# Editing an antibody against a Sphingomonas DUF1963 protein

A helix-borne tryptophan, with a lysine next to it, marks this site on a DUF1963 domain-containing protein from Sphingomonas. The binder is an antibody Fv. Every structure and binding outcome here is predicted, and none is measured.

Target sequence: MTTEKTQGDAAAILKRIGLELPPTAKSEFAEQNSGQDDSARLVAVMPMGDWKALLARLPMPESDQAPFEAEANFHLGADKGQWTPGKAKGLETVQLPWHGGAESLNLGIAPAGQDEVRLFIYWYQL

Starting design: VH: EVQLQQSGTVLARPGASVKMSCEASGYTSTNYYIHWVKQRPGQGLEWIGAIYPGDGDTSYIQKFKGKAKLTAVTSTTSVYMELSSLTNEDSAVYYCTLERLLSAKDYWGQGTLVTVSA VL: EIVLTQSPVTLSVTPGDSVSLSCRASRDVSSFLHWFQQTSHESPRLLIKYATSLNSGIPSRFSGSGSGTDFTLSINSVETEDFGMYFCQQEYDESRTFGGGTKLEIK

In silico complex, binder last:
Amino acid sequence: MTTEKTQGDAAAILKRIGLELPPTAKSEFAEQNSGQDDSARLVAVMPMGDWKALLARLPMPESDQAPFEAEANFHLGADKGQWTPGKAKGLETVQLPWHGGAESLNLGIAPAGQDEVRLFIYWYQL
Amino acid sequence: EVQLQQSGTVLARPGASVKMSCEASGYTSTNYYIHWVKQRPGQGLEWIGAIYPGDGDTSYIQKFKGKAKLTAVTSTTSVYMELSSLTNEDSAVYYCTLERLLSAKDYWGQGTLVTVSA
Amino acid sequence: EIVLTQSPVTLSVTPGDSVSLSCRASRDVSSFLHWFQQTSHESPRLLIKYATSLNSGIPSRFSGSGSGTDFTLSINSVETEDFGMYFCQQEYDESRTFGGGTKLEIK
Repeated sequence: MTTEKTQGDAAAILKRIGLELPPTAKSEFAEQNSGQDDSARLVAVMPMGDWKALLARLPMPESDQAPFEAEANFHLGADKGQWTPGKAKGLETVQLPWHGGAESLNLGIAPAGQDEVRLFIYWYQL
Repeated sequence: EVQLQQSGTVLARPGASVKMSCEASGYTSTNYYIHWVKQRPGQGLEWIGAIYPGDGDTSYIQKFKGKAKLTAVTSTTSVYMELSSLTNEDSAVYYCTLERLLSAKDYWGQGTLVTVSA
Repeated sequence: EIVLTQSPVTLSVTPGDSVSLSCRASRDVSSFLHWFQQTSHESPRLLIKYATSLNSGIPSRFSGSGSGTDFTLSINSVETEDFGMYFCQQEYDESRTFGGGTKLEIK
């Protein structure tokens, strides 16, 4: 697979994914790759309350569905450069089928201080 | 399913210290925060603080700084709360709780009753 | 500190009645307000989160409304298992204060 890595524009990535973050969210990292199948990674910090509001709008699995995995490598891949979900304390992860299953939207969420969370996004075309 | 198991009832005298435990089962990791809540008889609930068992990192509401001490044992799912310089105001049921960031589920221990009397 | 004032302090009803419990915050807490139920000899359980969202496994006779400073928990057709204490909690700030509670008792 041939890929081309570029430093990402967080707004462009979110628009491509079709995911709207609260205006209080601050991007810490953004990267996108173009090739046969596109992918993107994004890290953003936001207030806990804004995360909880966003969570309520996500198509999360039913509460009695398969258990969420707490392992970063399962959904988010290995740490590399500024992409470090493996160092995030309290990280919880989920894989969401996206745009009718044509894409995968993998999310990680961890506390980032007392009143904030850090959101990890790993999106890719299938 | 996650369950939180708390240690049993404690009877203590004023001025003493007590230590109680909370153990999570149904998880194989320590990658979560445990919160502690106080409930005096016939009264409401008060949040005390939280601990991350993985490294022992803690936070407390100002009222409980110096009163409560949260600790964890490395490589276990057990956390502890120690209450010091006990007074009658410390007589309460103390709960440990866990909330997952990606789910609506809220887990509570059965509570530990602390009674402080002369 | 954000103070939550619950009213009434006690509410006496007959099974089958519908009731509303009030929680008023001293400051705007947006929608970061939760409702807990505590029946005798048990730990509290979460009923409603974020003012309006019914927690998993909670009967649909429970509902929540409000935002900002005024919040309501409603119970449609109270059942005998519903008697007990009800607490609101705000998570807008670090204090995570709870209200003083409303006792729902049989008339």

Numbering runs sequentially along each chain. Antibody residues are labelled VH or VL, and unlabelled residues belong to the target.

At the start, VH Leu101 and VH Leu102 in CDR-H3 lie against the surface around Trp51, while charged antibody residues pair with Lys52, Lys89 and Glu92. Each candidate is compared with the working design, the best so far.

## VH D55Y + L101V

Q: Is the VH D55Y + L101V candidate going to bind worse?

A: Yes, it is predicted to. VH Asp55 in CDR-H2 forms a salt bridge with Lys89, and VH Leu101 nestles against Met48, Ile109, Ala110 and Pro111. The candidate has no reliable pose. Valine may be too short for that hydrophobic patch, but the edits cannot be separated.

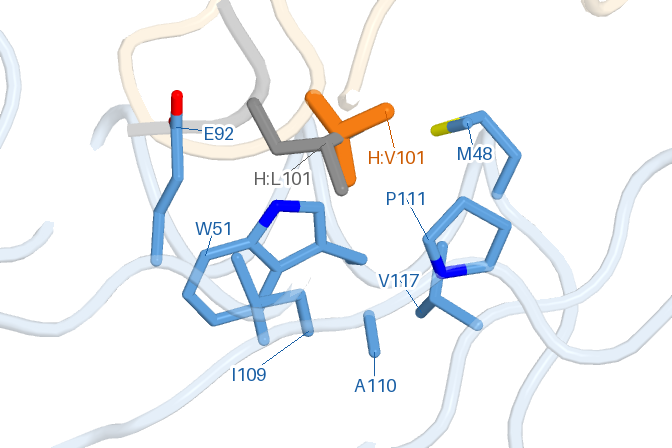
VH L101V near Met48, Trp51, Ile109 and Pro111, with the old side chain gray, the new one orange and target residues blue. Dashes in these pictures mark polar contacts in a single prediction; only those that persist from model to model count as bonds in the text.

## VL R96Y

Q: Up, down or flat: binding after VL R96Y?

A: Down, by prediction. VL Arg96 in CDR-L3 has no lasting target contact, yet tyrosine leaves the binding position uncertain. The contacts do not explain why.

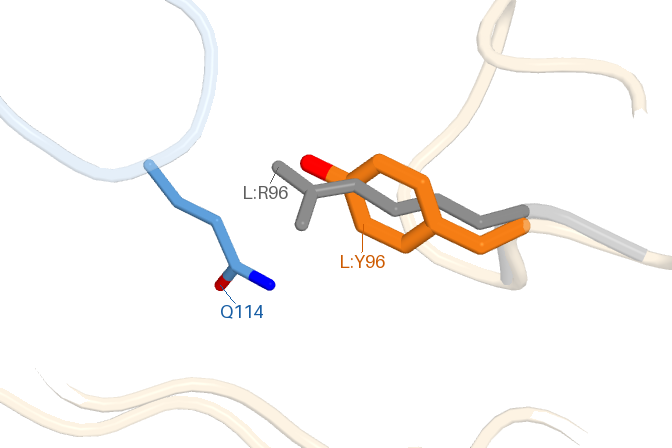
VL R96Y near Gln114, overlaid on the earlier design's pose.

## VH A104L + VL E94L

Q: Does VH A104L + VL E94L compromise binding?

A: No, it greatly strengthens predicted binding, and both edits enter the working design. VH Ala104 in CDR-H3 makes no steady contact, whereas leucine reaches Lys52, Leu55 and Ala56 on the target's helix. In CDR-L3, VL Glu94 sits near the like-charged Asp115; leucine removes that charge and hydrogen-bonds to Asp115 through its backbone.

Added packing and reduced repulsion could both help. VH Tyr27 also gains a hydrogen bond to Glu92, and the gain comes despite losing the CDR-H2 salt bridges to Lys89.

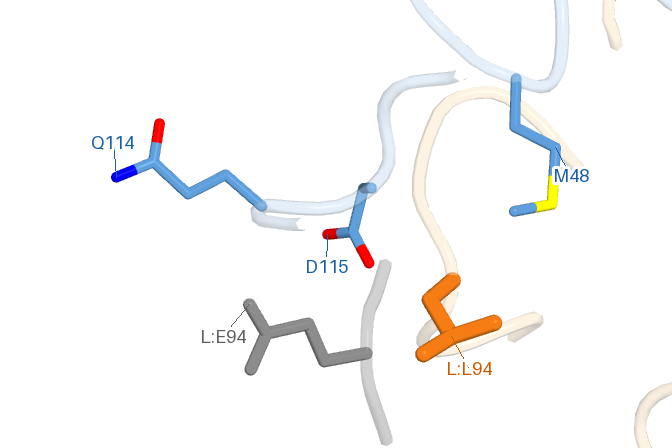
VL E94L with Met48, Gln114 and Asp115.

## VH E99P + S103G

Q: Does VH E99P + S103G affect binding?

A: Not appreciably, in the model. In CDR-H3, VH Glu99 loses its salt bridge to Lys52 and VH Ser103 its backbone hydrogen bond to that lysine. Proline and glycine only graze the target. The pose shifts, bringing VH Tyr32 onto Phe68 and restoring VH Asp55's bridge to Lys89, which may compensate. Neither edit is kept.

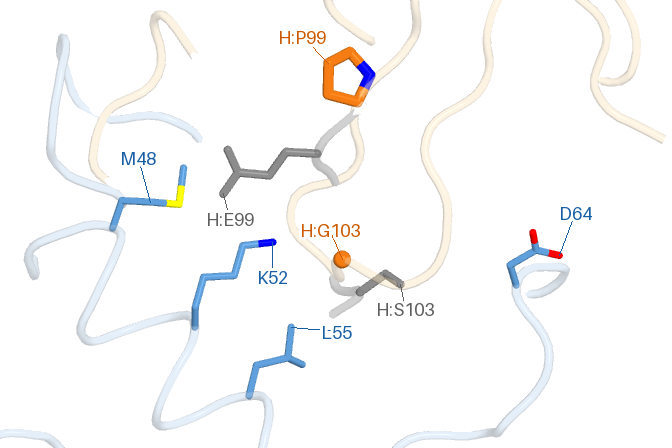
VH E99P + S103G with Met48, Lys52, Leu55 and Asp64.

## VH Y27F + VL E91K

Q: Consider VH Y27F + VL E91K. Does it raise, lower or preserve binding?

A: It lowers predicted binding sharply, leaving no dependable pose. Phenylalanine lacks the hydroxyl that VH Tyr27 in CDR-H1 offers Glu92. VL Glu91 in CDR-L3 rests against Lys52, where another lysine would plausibly be repelled. Either edit could be responsible.

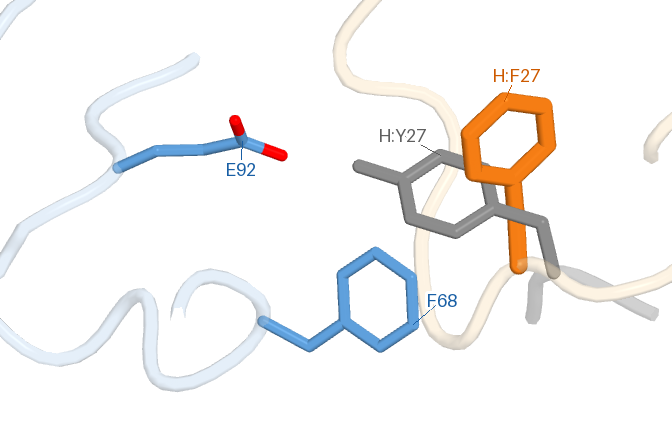
VH Y27F near Phe68 and Glu92, overlaid on the earlier design's pose.

## VH Y52D + K105L

Q: Will the VH Y52D + K105L candidate bind worse?

A: Yes, far worse in the prediction, with no settled pose. Aspartate takes away the CDR-H2 ring that VH Tyr52 lays on Pro111, and leucine cannot make the salt bridge from VH Lys105 in CDR-H3 to Asp64. Both losses may matter.

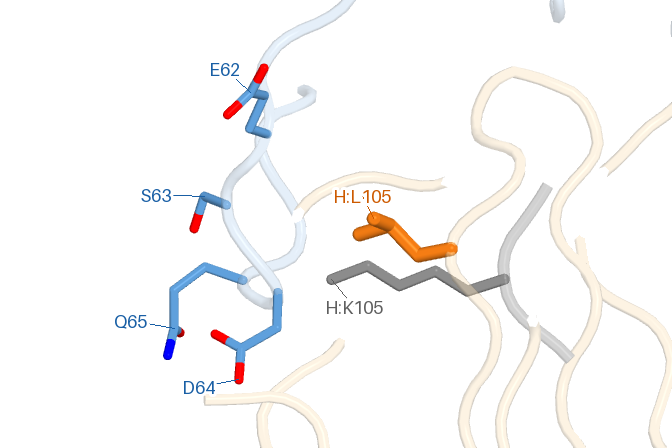
VH K105L beside Glu62, Asp64 and Gln65.

## VH N31D + S103K

Q: Is binding up, down or flat after VH N31D + S103K?

A: Predicted binding is far down, and the model cannot place the antibody confidently. VH Asn31 in CDR-H1 touches Gly90 and Glu92, so aspartate would set acid beside acid. VH Ser103 bonds to Lys52 through its backbone, and a lysine there might crowd or repel that neighbour.

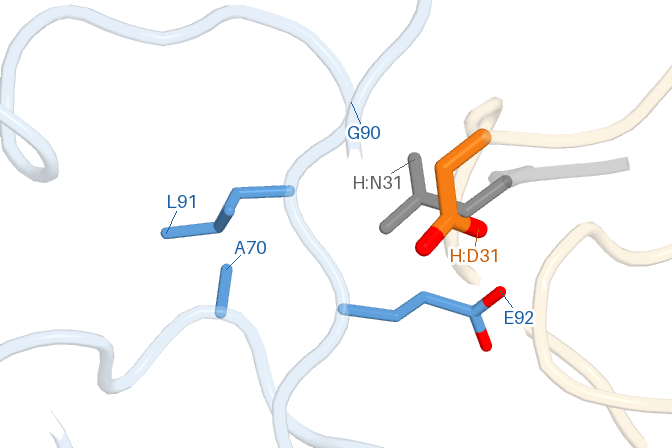
VH N31D with Gly90, Leu91 and Glu92.

## VH Y107N + VL Y92W

Q: Tell me if VH Y107N + VL Y92W compromises binding.

A: Yes, modelled binding suffers. VH Tyr107 in CDR-H3 hydrogen-bonds to Asp64, which the shorter asparagine apparently cannot reach. VL Tyr92 in CDR-L3 brushes Gly49, and tryptophan finds no steady partner. VL Glu91 also stops packing against Lys52.

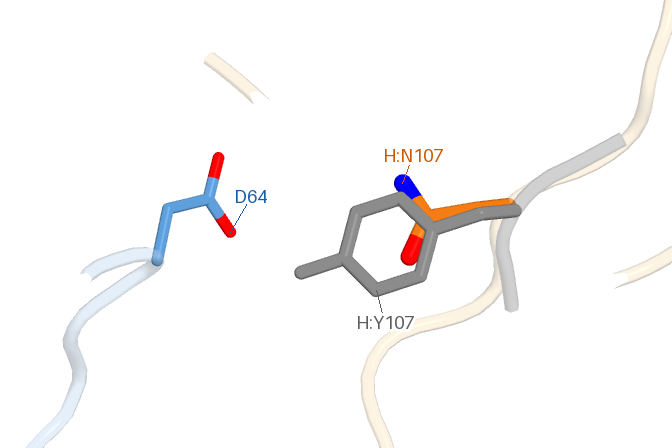
VH Y107N with Asp64.

## VH N31Y + R100P

Q: Does VH N31Y + R100P change how the antibody binds?

A: It seems to: predicted binding weakens greatly, and no convincing pose emerges. VH Arg100 in CDR-H3 pairs with Glu92, touches Phe68 and makes a backbone hydrogen bond to Lys52. Proline removes the charge and constrains the loop. Tyrosine may also fit poorly where VH Asn31 meets Gly90.

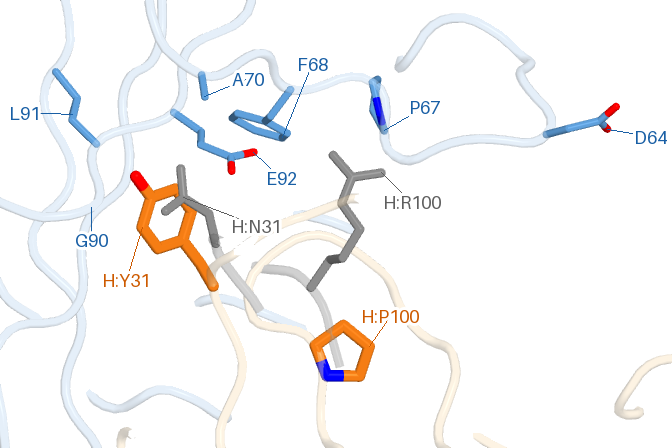
VH N31Y + R100P with Phe68, Gly90, Leu91 and Glu92.

## VL F32L

Q: Does VL F32L raise, lower or preserve binding?

A: It raises predicted binding substantially and joins the working design. VL Phe32 in CDR-L1 presses on Gly49, Asp50 and Ala53; leucine keeps Gly49 and Ala53 but releases Asp50. VL Tyr92 gains a backbone-to-backbone hydrogen bond with Gly49, and VH Tyr52 bonds to the Gly90 backbone, although several CDR-H3 contacts with Lys52 lapse.

This edit comes alone, so the credit is its own. A smaller hydrophobic side chain probably lets the antibody seat better against the helix.

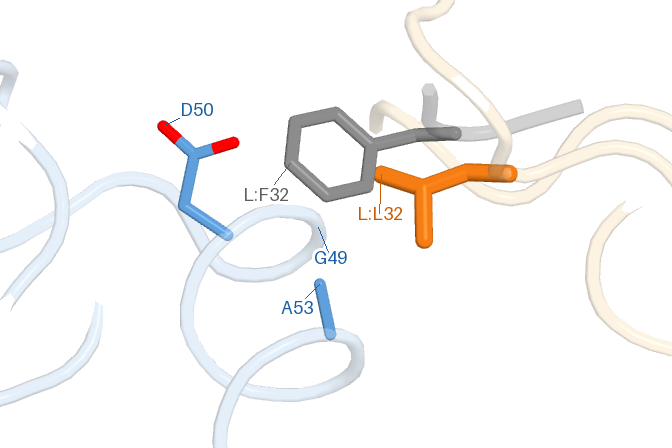
VL F32L with Gly49, Asp50 and Ala53.

## VH N31G + L101H

Q: Is the VH N31G + L101H candidate going to bind worse?

A: Yes, it is expected to bind much worse, and its pose is unresolved. Glycine strips the side chain from VH Asn31, which now also bonds to the Leu91 backbone. Histidine puts a polar ring where VH Leu101 meets Met48, Ile109, Pro111 and Val117, a likely mismatch, though neither edit is isolated.

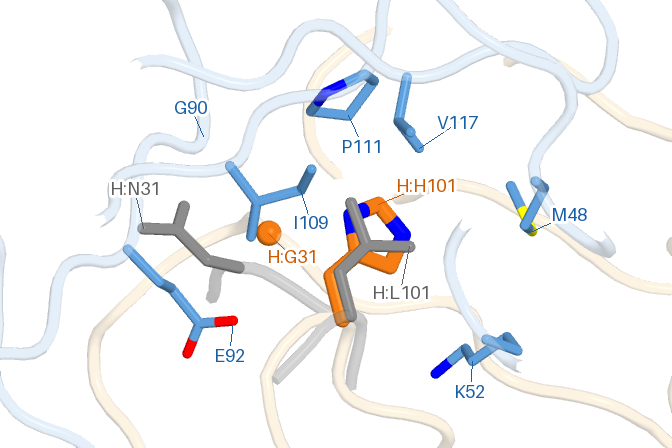
VH N31G + L101H with Met48, Gly90, Glu92, Ile109 and Pro111.

## VL L32E + Y92H

Q: Up, down or flat: binding after VL L32E + Y92H?

A: Down, as computed. VL Glu32 still touches Gly49 and bonds to the Asp50 backbone, but it loses leucine's Ala53 contact and brings negative charge near Asp50. VL His92 gives up tyrosine's hold on Gly49 and Asp50. Repulsion and lost contact probably outweigh the new bond.

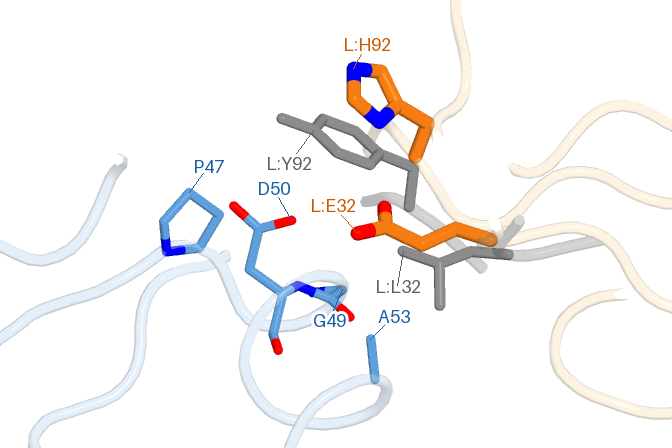
VL L32E + Y92H with Gly49, Asp50 and Ala53.

## VH D55L + VL D93E

Q: Does VH D55L + VL D93E compromise binding?

A: No, predicted binding improves, and both edits are carried forward. VH Asp55 has no steady contact by now, while leucine packs against Lys89 and Pro111. In CDR-L3, VL Asp93 lies close to Asp115; glutamate keeps the charge but scarcely touches it, perhaps easing repulsion. The CDR-H3 contacts with Lys52 also return. Each edit's share is unknown.

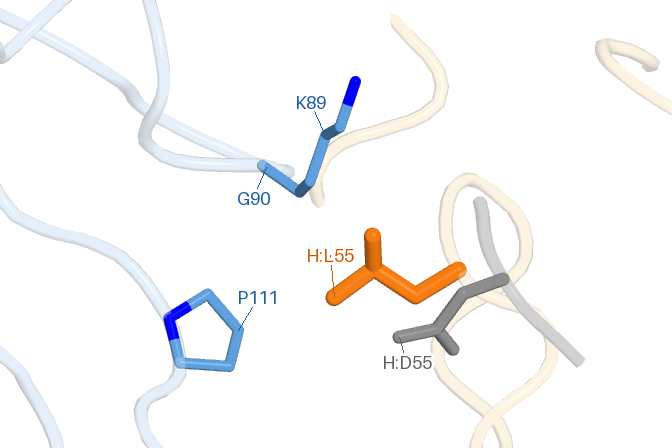
VH D55L with Lys89, Gly90 and Pro111.

## VL S95A

Q: Tell me whether VL S95A affects binding.

A: It doesn't appear to in the prediction. VL Ser95 in CDR-L3 has no stable contact, and alanine only skims Asp115, so little seems gained or lost. The edit is not kept.

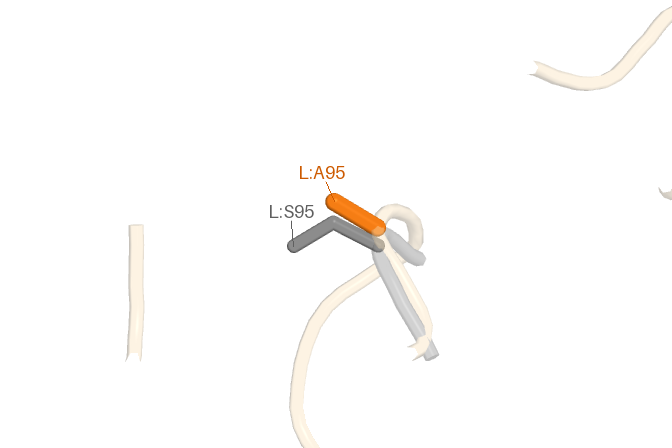
VL S95A, with no target residue near enough to draw.

## The resulting design

The best design carries VH D55L + A104L and VL F32L + D93E + E94L. It is predicted to bind far better than the start, with a confidently modelled interface.

Final design: VH: EVQLQQSGTVLARPGASVKMSCEASGYTSTNYYIHWVKQRPGQGLEWIGAIYPGLGDTSYIQKFKGKAKLTAVTSTTSVYMELSSLTNEDSAVYYCTLERLLSLKDYWGQGTLVTVSA VL: EIVLTQSPVTLSVTPGDSVSLSCRASRDVSSLLHWFQQTSHESPRLLIKYATSLNSGIPSRFSGSGSGTDFTLSINSVETEDFGMYFCQQEYELSRTFGGGTKLEIK

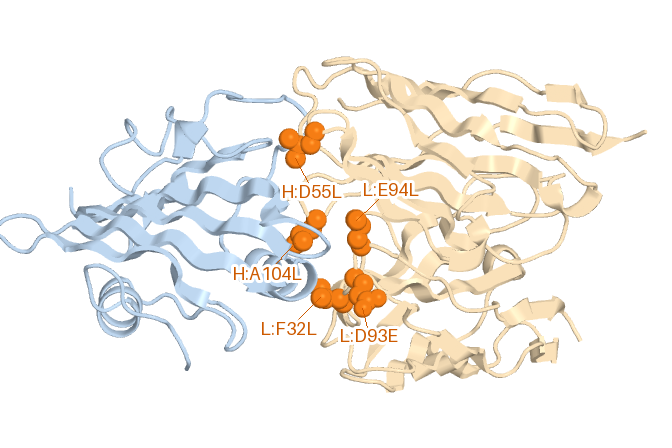
The whole final complex, with the target pale blue, the antibody pale orange and side chains that differ from the start as orange spheres.

## What this target wants

The predictions favor a hydrophobic centre: VH Leu101 against Met48, Ile109 and Pro111, VH Leu102 against Trp51 and Val94, and VH Leu104 against Leu55 and Ala56. Leucine also suits the edges, at VL 32 by Gly49 and Ala53, VL 94 by Met48, and VH 55 by Lys89 and Pro111.

Around these, they favor matched polar partners: VH Tyr27, VH Asn31 and VH Arg100 near Glu92, VH Lys105 and VH Tyr107 for Asp64, and VL Glu91 for Lys52. VH Tyr52 and VL Tyr92 combine packing with hydrogen bonds at Gly90 and Gly49. The salt bridges to Lys89 appear dispensable.

They argue against acids crowding Asp50, Glu92 or Asp115, lysines facing Lys52, smaller or polar replacements for VH Leu101, and tyrosine in place of VL Arg96. Most of these lessons come from paired edits, so the single-edit preference for leucine over phenylalanine at VL 32 is the most directly supported gain.